Client: The target is a thioesterase domain-containing protein from Rhodospirillales.

Target sequence: MSDAPTLFDPASAGWKAMRPEGYPALIGPFWYKREEGGFRYGFPAEARHLNLGGVVHGGMLMSFADDVLGMTVWEAAGRKPCTTVQLSTQFISPARAGEFVEGRAEVLRSTRSVVFVRGLVMVGDRTVIHADGIWKILGT

Starting minibinder: HVDPALRRILERISRLADQLLGRSDDLEAEREAALAGIRVWAREEGLGFDEDDLREIAEVVVEFRASQ

Folding the sequences together gives this model.
Amino acid sequence: MSDAPTLFDPASAGWKAMRPEGYPALIGPFWYKREEGGFRYGFPAEARHLNLGGVVHGGMLMSFADDVLGMTVWEAAGRKPCTTVQLSTQFISPARAGEFVEGRAEVLRSTRSVVFVRGLVMVGDRTVIHADGIWKILGT
Amino acid sequence: HVDPALRRILERISRLADQLLGRSDDLEAEREAALAGIRVWAREEGLGFDEDDLREIAEVVVEFRASQ
């Protein structure tokens, strides 16, 4: 009988799994939870997400940040299709297998077709990424 | 007052426009100068903005600079 560490269970904490399609299906699933002012997003870091140094690959974190910011823009844009134009990230600290990586974002300014946004990726109180970017609302 | 993250984004994207801005009290001239700089920025970065997008970004840049 193994004495496995207690893992965070997003479903029991009120998170819902996103329905994976495309790239998010390969790297996810991602989870979401409603909070005041929008949604929080998360994923359980697993061995398949690690780089050769044994921490979550920077590209995985950027992919997650891109989805966090993009989903936030999408909601703010009335769920119109949006696309990433520019994403800037600052890697503050690593994330590790077994951790639940959370993210949230805030629209800073919106025009008819261009959205400026920032985001934060964290594990508990530890900041993993600061992010910001520019999104385009399609079909405007 | 501008959110620090928005300031960082706007300062980054307006760096090329700064050479053209602040030359006139005519708001339309300042908008055209901002647009000229934003076009160069978008072209050099290879960004997928159309002309209407660029005009909207330029308006945000002019508004930001007026608040400085």

Consultant: All the structures and outcomes we discuss are computed predictions, plausible but not verified by measurement.

Client: What does I9N do in the binder's first helix?

Consultant: It is predicted to be tolerated. Ile9 rests against the target's Phe116, Asp132 and Ile134, while asparagine only grazes Phe116. The contacts don't explain why that loss costs so little. With no gain, isoleucine stays.

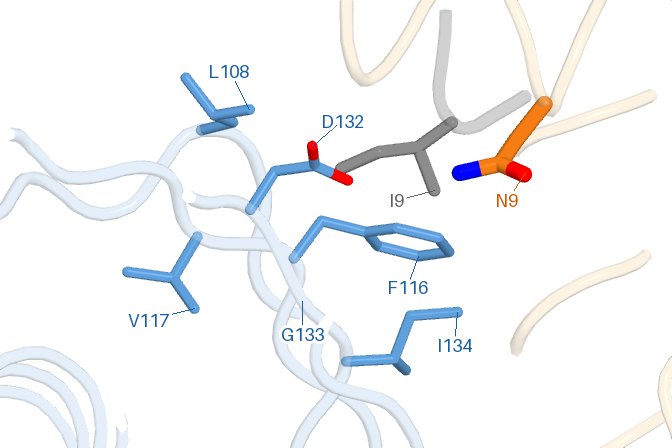
The I9N swap, with the old side chain in gray, the new one in orange and target residues, including Phe116, Asp132 and Ile134, in blue. Dashes in these pictures mark polar contacts in a single prediction; only those that persist from model to model count as bonds in the text.

Client: And D3S, in the loop before that helix?

Consultant: Predicted binding is reduced. Asp3 touches the target's Leu108 and forms a salt bridge with Arg118, although it also lies near the negative Glu106. The mutant has no reliable pose, but I infer that the bridge is worth more than the nearby repulsion costs.

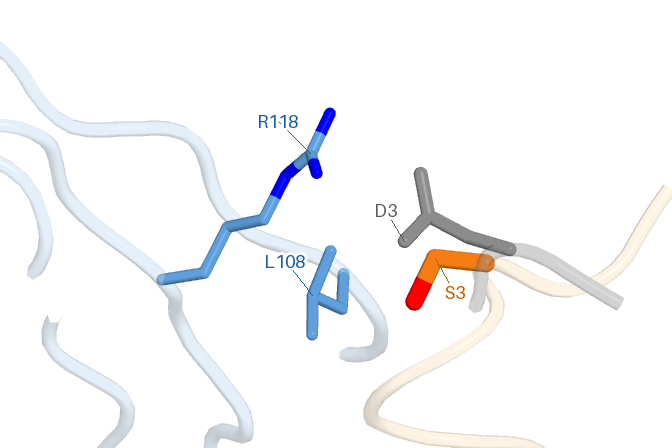
D3S beside target residues Leu108 and Arg118.

Client: What about W41V in the second helix?

Consultant: The calculation strongly disfavors it. Trp41 lies against the target's Ile134, and with valine the binder cannot be placed confidently. The much smaller side chain probably fails to reach that hydrophobic surface, and may leave a gap within the binder too.

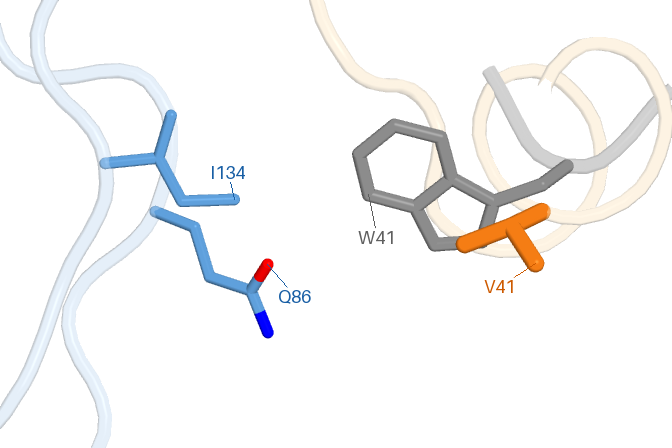
W41V with the target's Gln86 and Ile134.

Client: How does R12S fare in the first helix?

Consultant: It is predicted to be damaging. Arg12 hydrogen-bonds to the target's Gln86 and pairs with its Asp132. Serine, short and uncharged, makes no lasting target contact, which likely accounts for the decline.

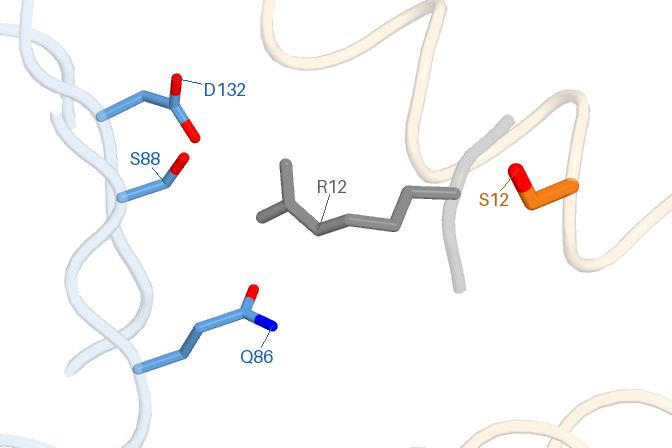
R12S near target residues Gln86, Ser88 and Asp132.

Client: And its neighbor, with I13M?

Consultant: That mutant is disfavored. Ile13 only brushes the target's Phe116 and Ile134, yet methionine leaves the pose uncertain. Such faint contacts explain little; perhaps the branched isoleucine helps the binder's own packing.

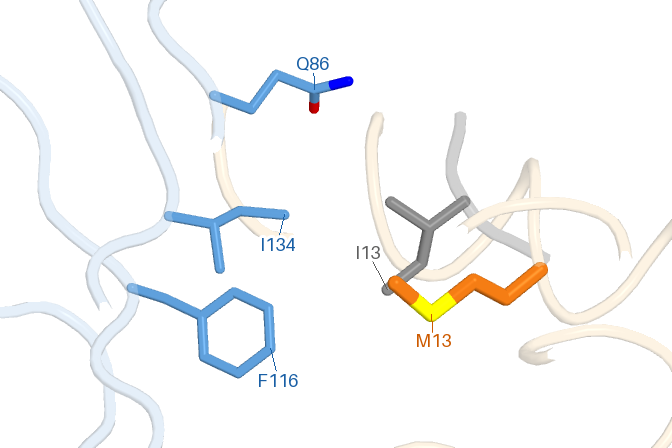
I13M overlaid on the earlier design's pose, with target residues Gln86, Phe116 and Ile134.

Client: What happens with L47D, in the loop after the second helix?

Consultant: Predicted binding falls sharply. Leu47 makes a hydrophobic contact with the target's Val85, and the aspartate mutant has no dependable pose. Shortening the side chain and putting a charge beside a nonpolar surface could both contribute.

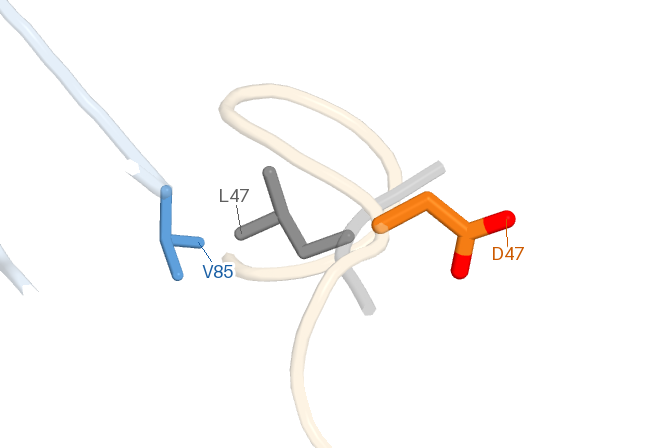
L47D next to the target's Val85.

Client: And D50W, in the same loop?

Consultant: It is disfavored by the calculation. Asp50 scarcely reaches the target's Lys136, whereas tryptophan lies against it. The added contact doesn't pay off, possibly because a negative charge suits the lysine's surroundings better than a large ring.

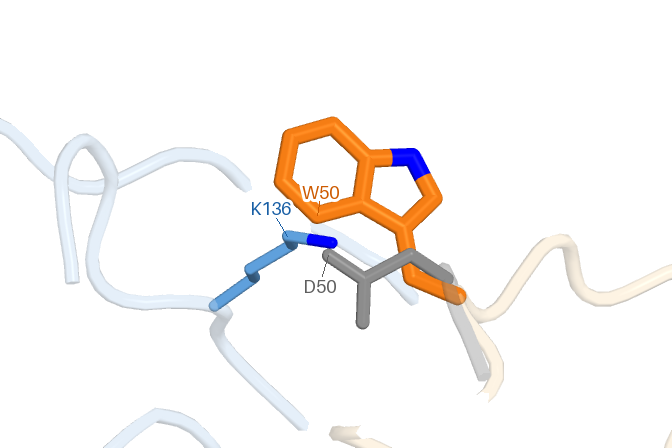
D50W alongside target residue Lys136.

Client: How about L6M in the first helix?

Consultant: Predicted binding is reduced. Leu6 nestles against the target's Leu108 and Phe116, while the mutant cannot be positioned with confidence. Methionine is hydrophobic too, so leucine's shape seems to matter.

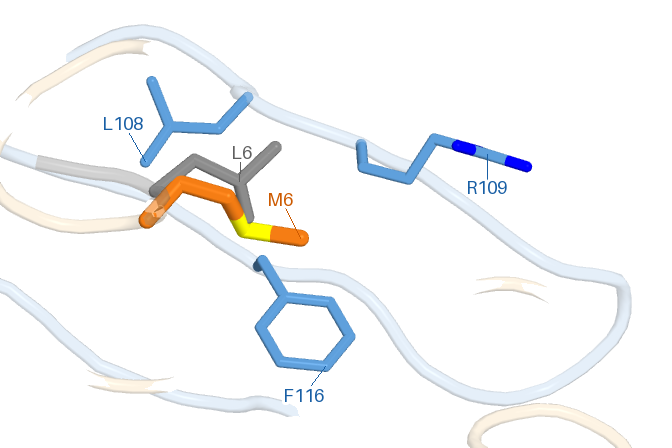
L6M with target residues Leu108, Arg109 and Phe116.

Client: One turn along, what does L10W do?

Consultant: It is predicted to be damaging. Both leucine and tryptophan contact the target's Phe116, so the contacts offer no clear cause. The larger ring may be harder to accommodate.

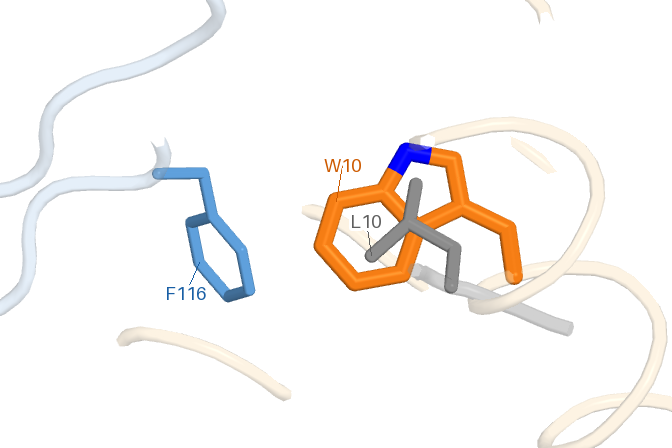
L10W beside the target's Phe116.

Client: Back at binder position 9, what about I9L?

Consultant: The calculation disfavors it. Leucine keeps the contact with the target's Phe116 but loses Asp132 and Ile134. Asparagine loses those too and is tolerated, so lost contacts alone cannot explain this result.

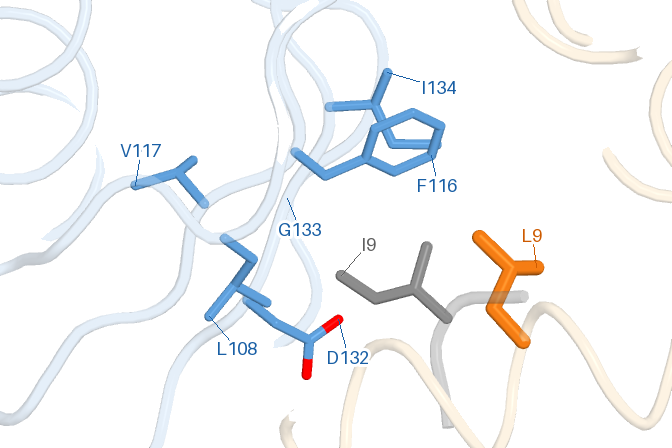
I9L among target residues including Phe116, Asp132 and Ile134.

Client: And L10R?

Consultant: It is predicted to be severely damaging. Leu10 offers a nonpolar partner to the target's Phe116, and no trustworthy pose emerges with arginine. Taken with the tryptophan mutant, this suggests that extra bulk fits poorly here and a charge fits worse. The starting sequence remains the best design so far.

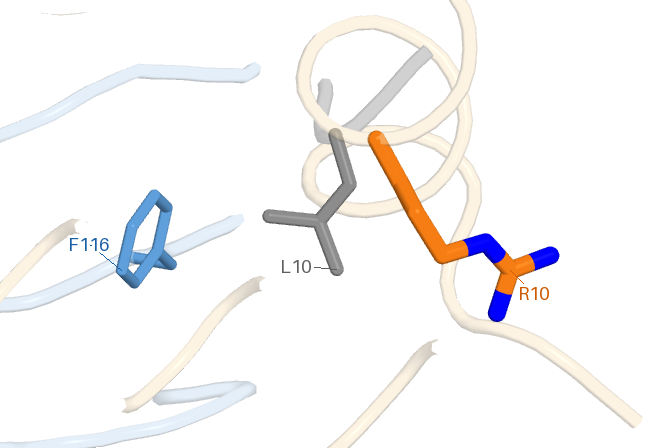
L10R superimposed on the earlier design's pose, with target residue Phe116.

Client: What does L54K do in the third helix?

Consultant: Predicted binding is improved, making this the best design so far. Neither leucine nor lysine holds a steady contact with the target, so the interface gives no direct explanation. Lysine might suit the binder's own surface, where acidic residues surround it in the sequence.

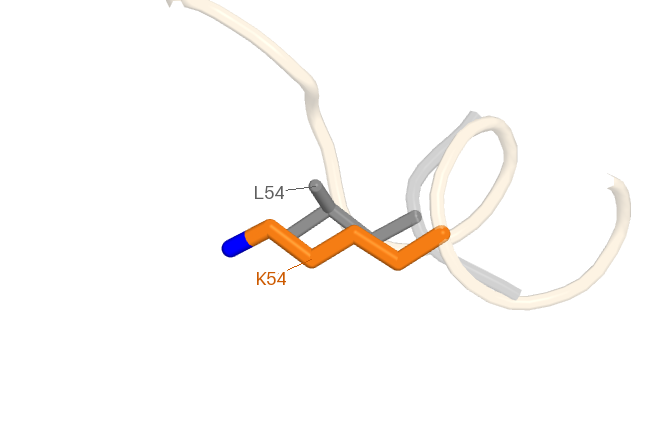
L54K, with no target residue near enough to be drawn.

Client: Keeping Lys54, what about A5V in the first helix?

Consultant: That swap is predicted to be advantageous and is carried forward. In the best design so far, Ala5 touches the target's Asp132; valine keeps that contact and also reaches Leu108. The binder's Arg8 loses its salt bridge to Asp132, but the added hydrophobic packing apparently outweighs the loss.

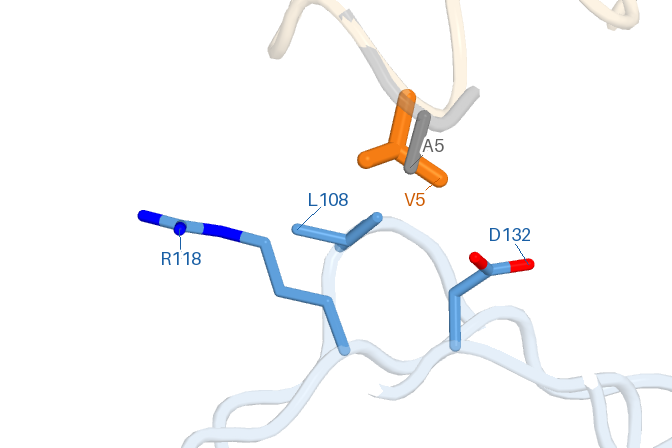
A5V with target residues Leu108, Arg118 and Asp132.

Client: With both swaps in place, how does L47V fare?

Consultant: It is strongly disfavored. Leu47 now lies against the target's Val85 and Gln86, whereas valine has no stable contact and the pose shifts. The binder's Asp3 loses its packing and salt bridge with target Arg118, and its Glu45 loses a hydrogen bond to target Gln86. Binder Val5 gains contact with Arg118, and binder Ile9 with the target's Asp132 and Ile134, evidently without compensating. Since aspartate also fares badly, position 47 seems to need leucine's reach as well as its nonpolar character.

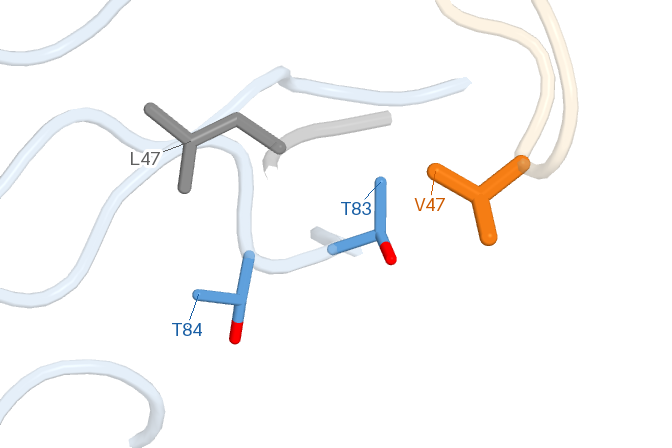
L47V with the old binder laid onto the new pose, near target residues Thr83 and Thr84.

Client: What about D53E in the third helix?

Consultant: The calculation favors it, so it joins Lys54 and Val5 in the best design so far. Like aspartate, Glu53 contacts the target's Val114 and forms a salt bridge with Lys136, though it gives up the hydrogen bond to Ser113.

Its neighbors adjust too. Target Lys136 gains a hydrogen bond from the backbone of binder Gly48 and packing from Phe49, while losing a salt bridge with Asp50. Binder Glu56 gains a hydrogen bond to target Thr111 and loses one to the backbone of Arg112. Glutamate's extra length may let this region settle better while preserving the charge pair.

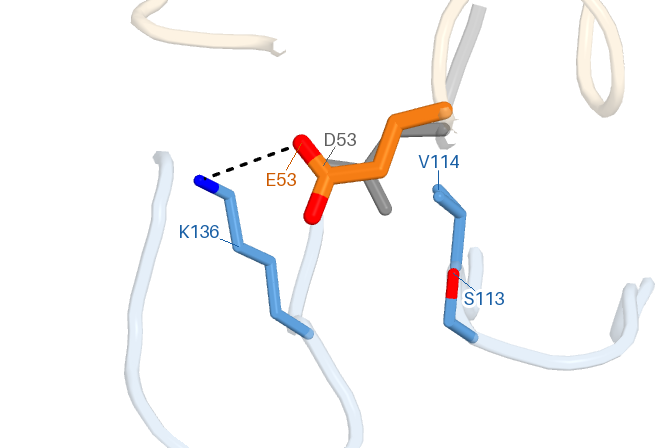
D53E beside the target's Ser113, Val114 and Lys136.

Client: On that design, what does L6D do?

Consultant: Predicted binding is greatly reduced. Leu6 sits against the target's Leu108, Arg109 and Phe116, and the mutant yields no reliable placement. Despite the nearby arginine, burying a carboxylate on this largely hydrophobic patch is probably costly.

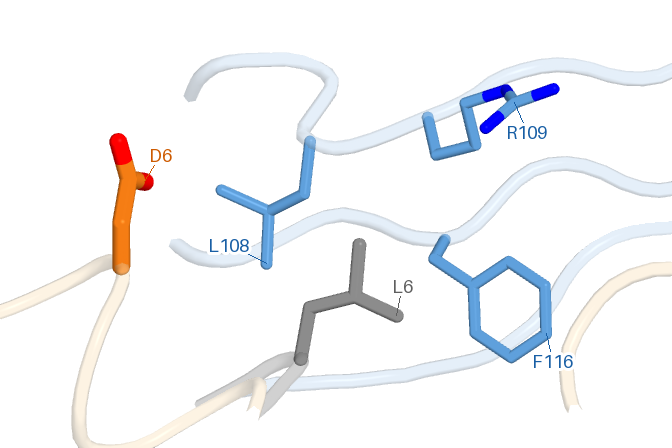
L6D overlaid on the earlier design's pose, with target residues Leu108, Arg109 and Phe116.

Client: And L6F?

Consultant: It is predicted to be damaging, though less so than aspartate. Phenylalanine touches the same target residues as leucine, so the contacts don't distinguish them. With methionine also disfavored, I infer that the site prefers leucine's particular size and branching.

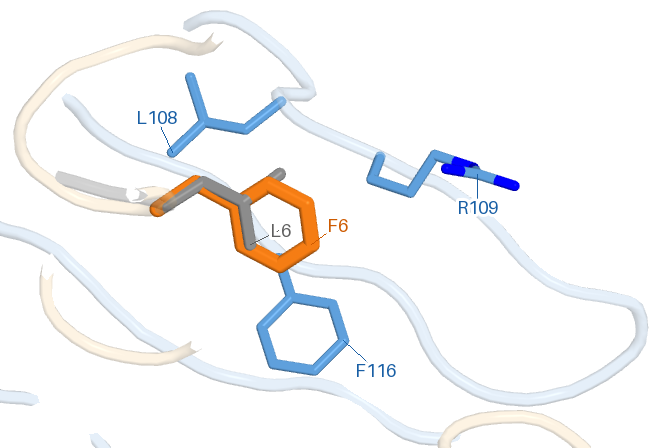
L6F with the target's Leu108, Arg109 and Phe116.

Client: How does E56Y fare in the third helix?

Consultant: The calculation heavily disfavors it. Glu56 lies against Thr111 and Arg112 in a target loop, hydrogen-bonding to Thr111 and to both the side chain and backbone of Ser113. Tyrosine rests on that loop but makes none of those bonds. Packing apparently cannot replace the carboxylate's hydrogen bonds.

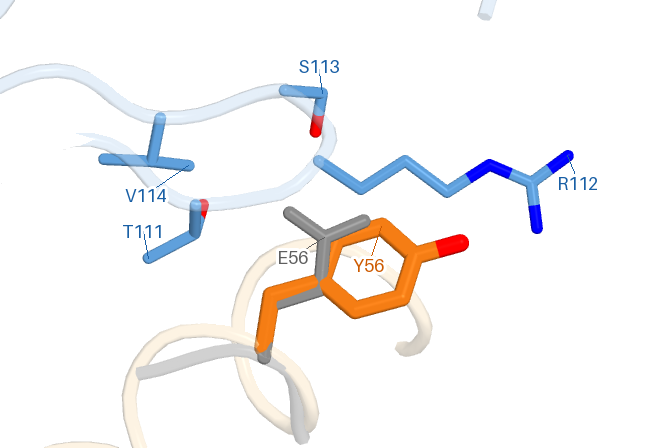
E56Y near target residues Thr111, Arg112, Ser113 and Val114.

Client: Which design is best overall?

Consultant: The one carrying A5V/D53E/L54K. Its predicted binding is far better than the starting design's, and its interface is modelled with confidence.

Final sequence: HVDPVLRRILERISRLADQLLGRSDDLEAEREAALAGIRVWAREEGLGFDEDEKREIAEVVVEFRASQ

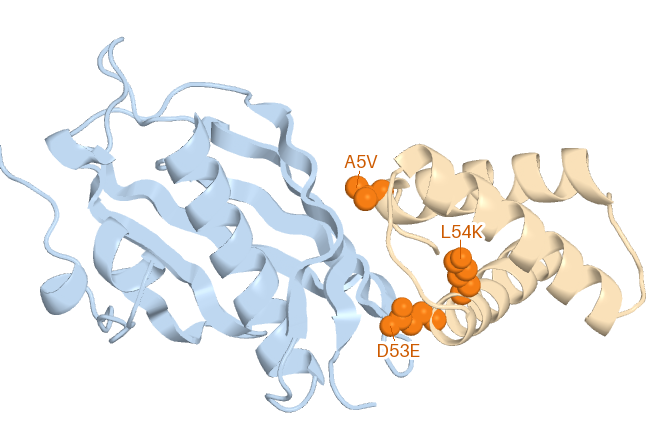
The whole final complex, with the target in pale blue, the binder in pale orange and the A5V/D53E/L54K side chains as orange spheres.

Client: So what does this target want from a binder?

Consultant: The predictions favor well-fitted hydrophobic side chains across the target's strands. On one side, binder Val5 and Leu6 meet target Leu108, and Leu6 and Ile9 meet Phe116. On the other, binder Trp41 covers Ile134 and Leu47 reaches Val85. The binder's Phe49, Ile57 and Val60 extend this packing, although no swap tests them.

Around that surface, the predictions favor acidic binder residues: Asp3 for target Arg118, the longer glutamate at 53 for Lys136, and Glu56 for hydrogen bonds to Thr111 and Ser113. Binder Glu45 and Glu63, both untested, pair with the target's Gln86 and Arg109 respectively. Lysine is preferred to leucine at binder position 54, off the interface, and Leu10, Arg12, Ile13 and Asp50 are each preferred to the replacements tried.

The calculation argues most strongly against aspartate at binder position 6 or 47, arginine at 10, shrinking 41 or 47, and trading the hydrogen bonds at 56 for an aromatic ring. Even similar hydrophobic replacements at 6 and 9 are disfavored, although 9 tolerates asparagine, so shape appears to count for more than added bulk.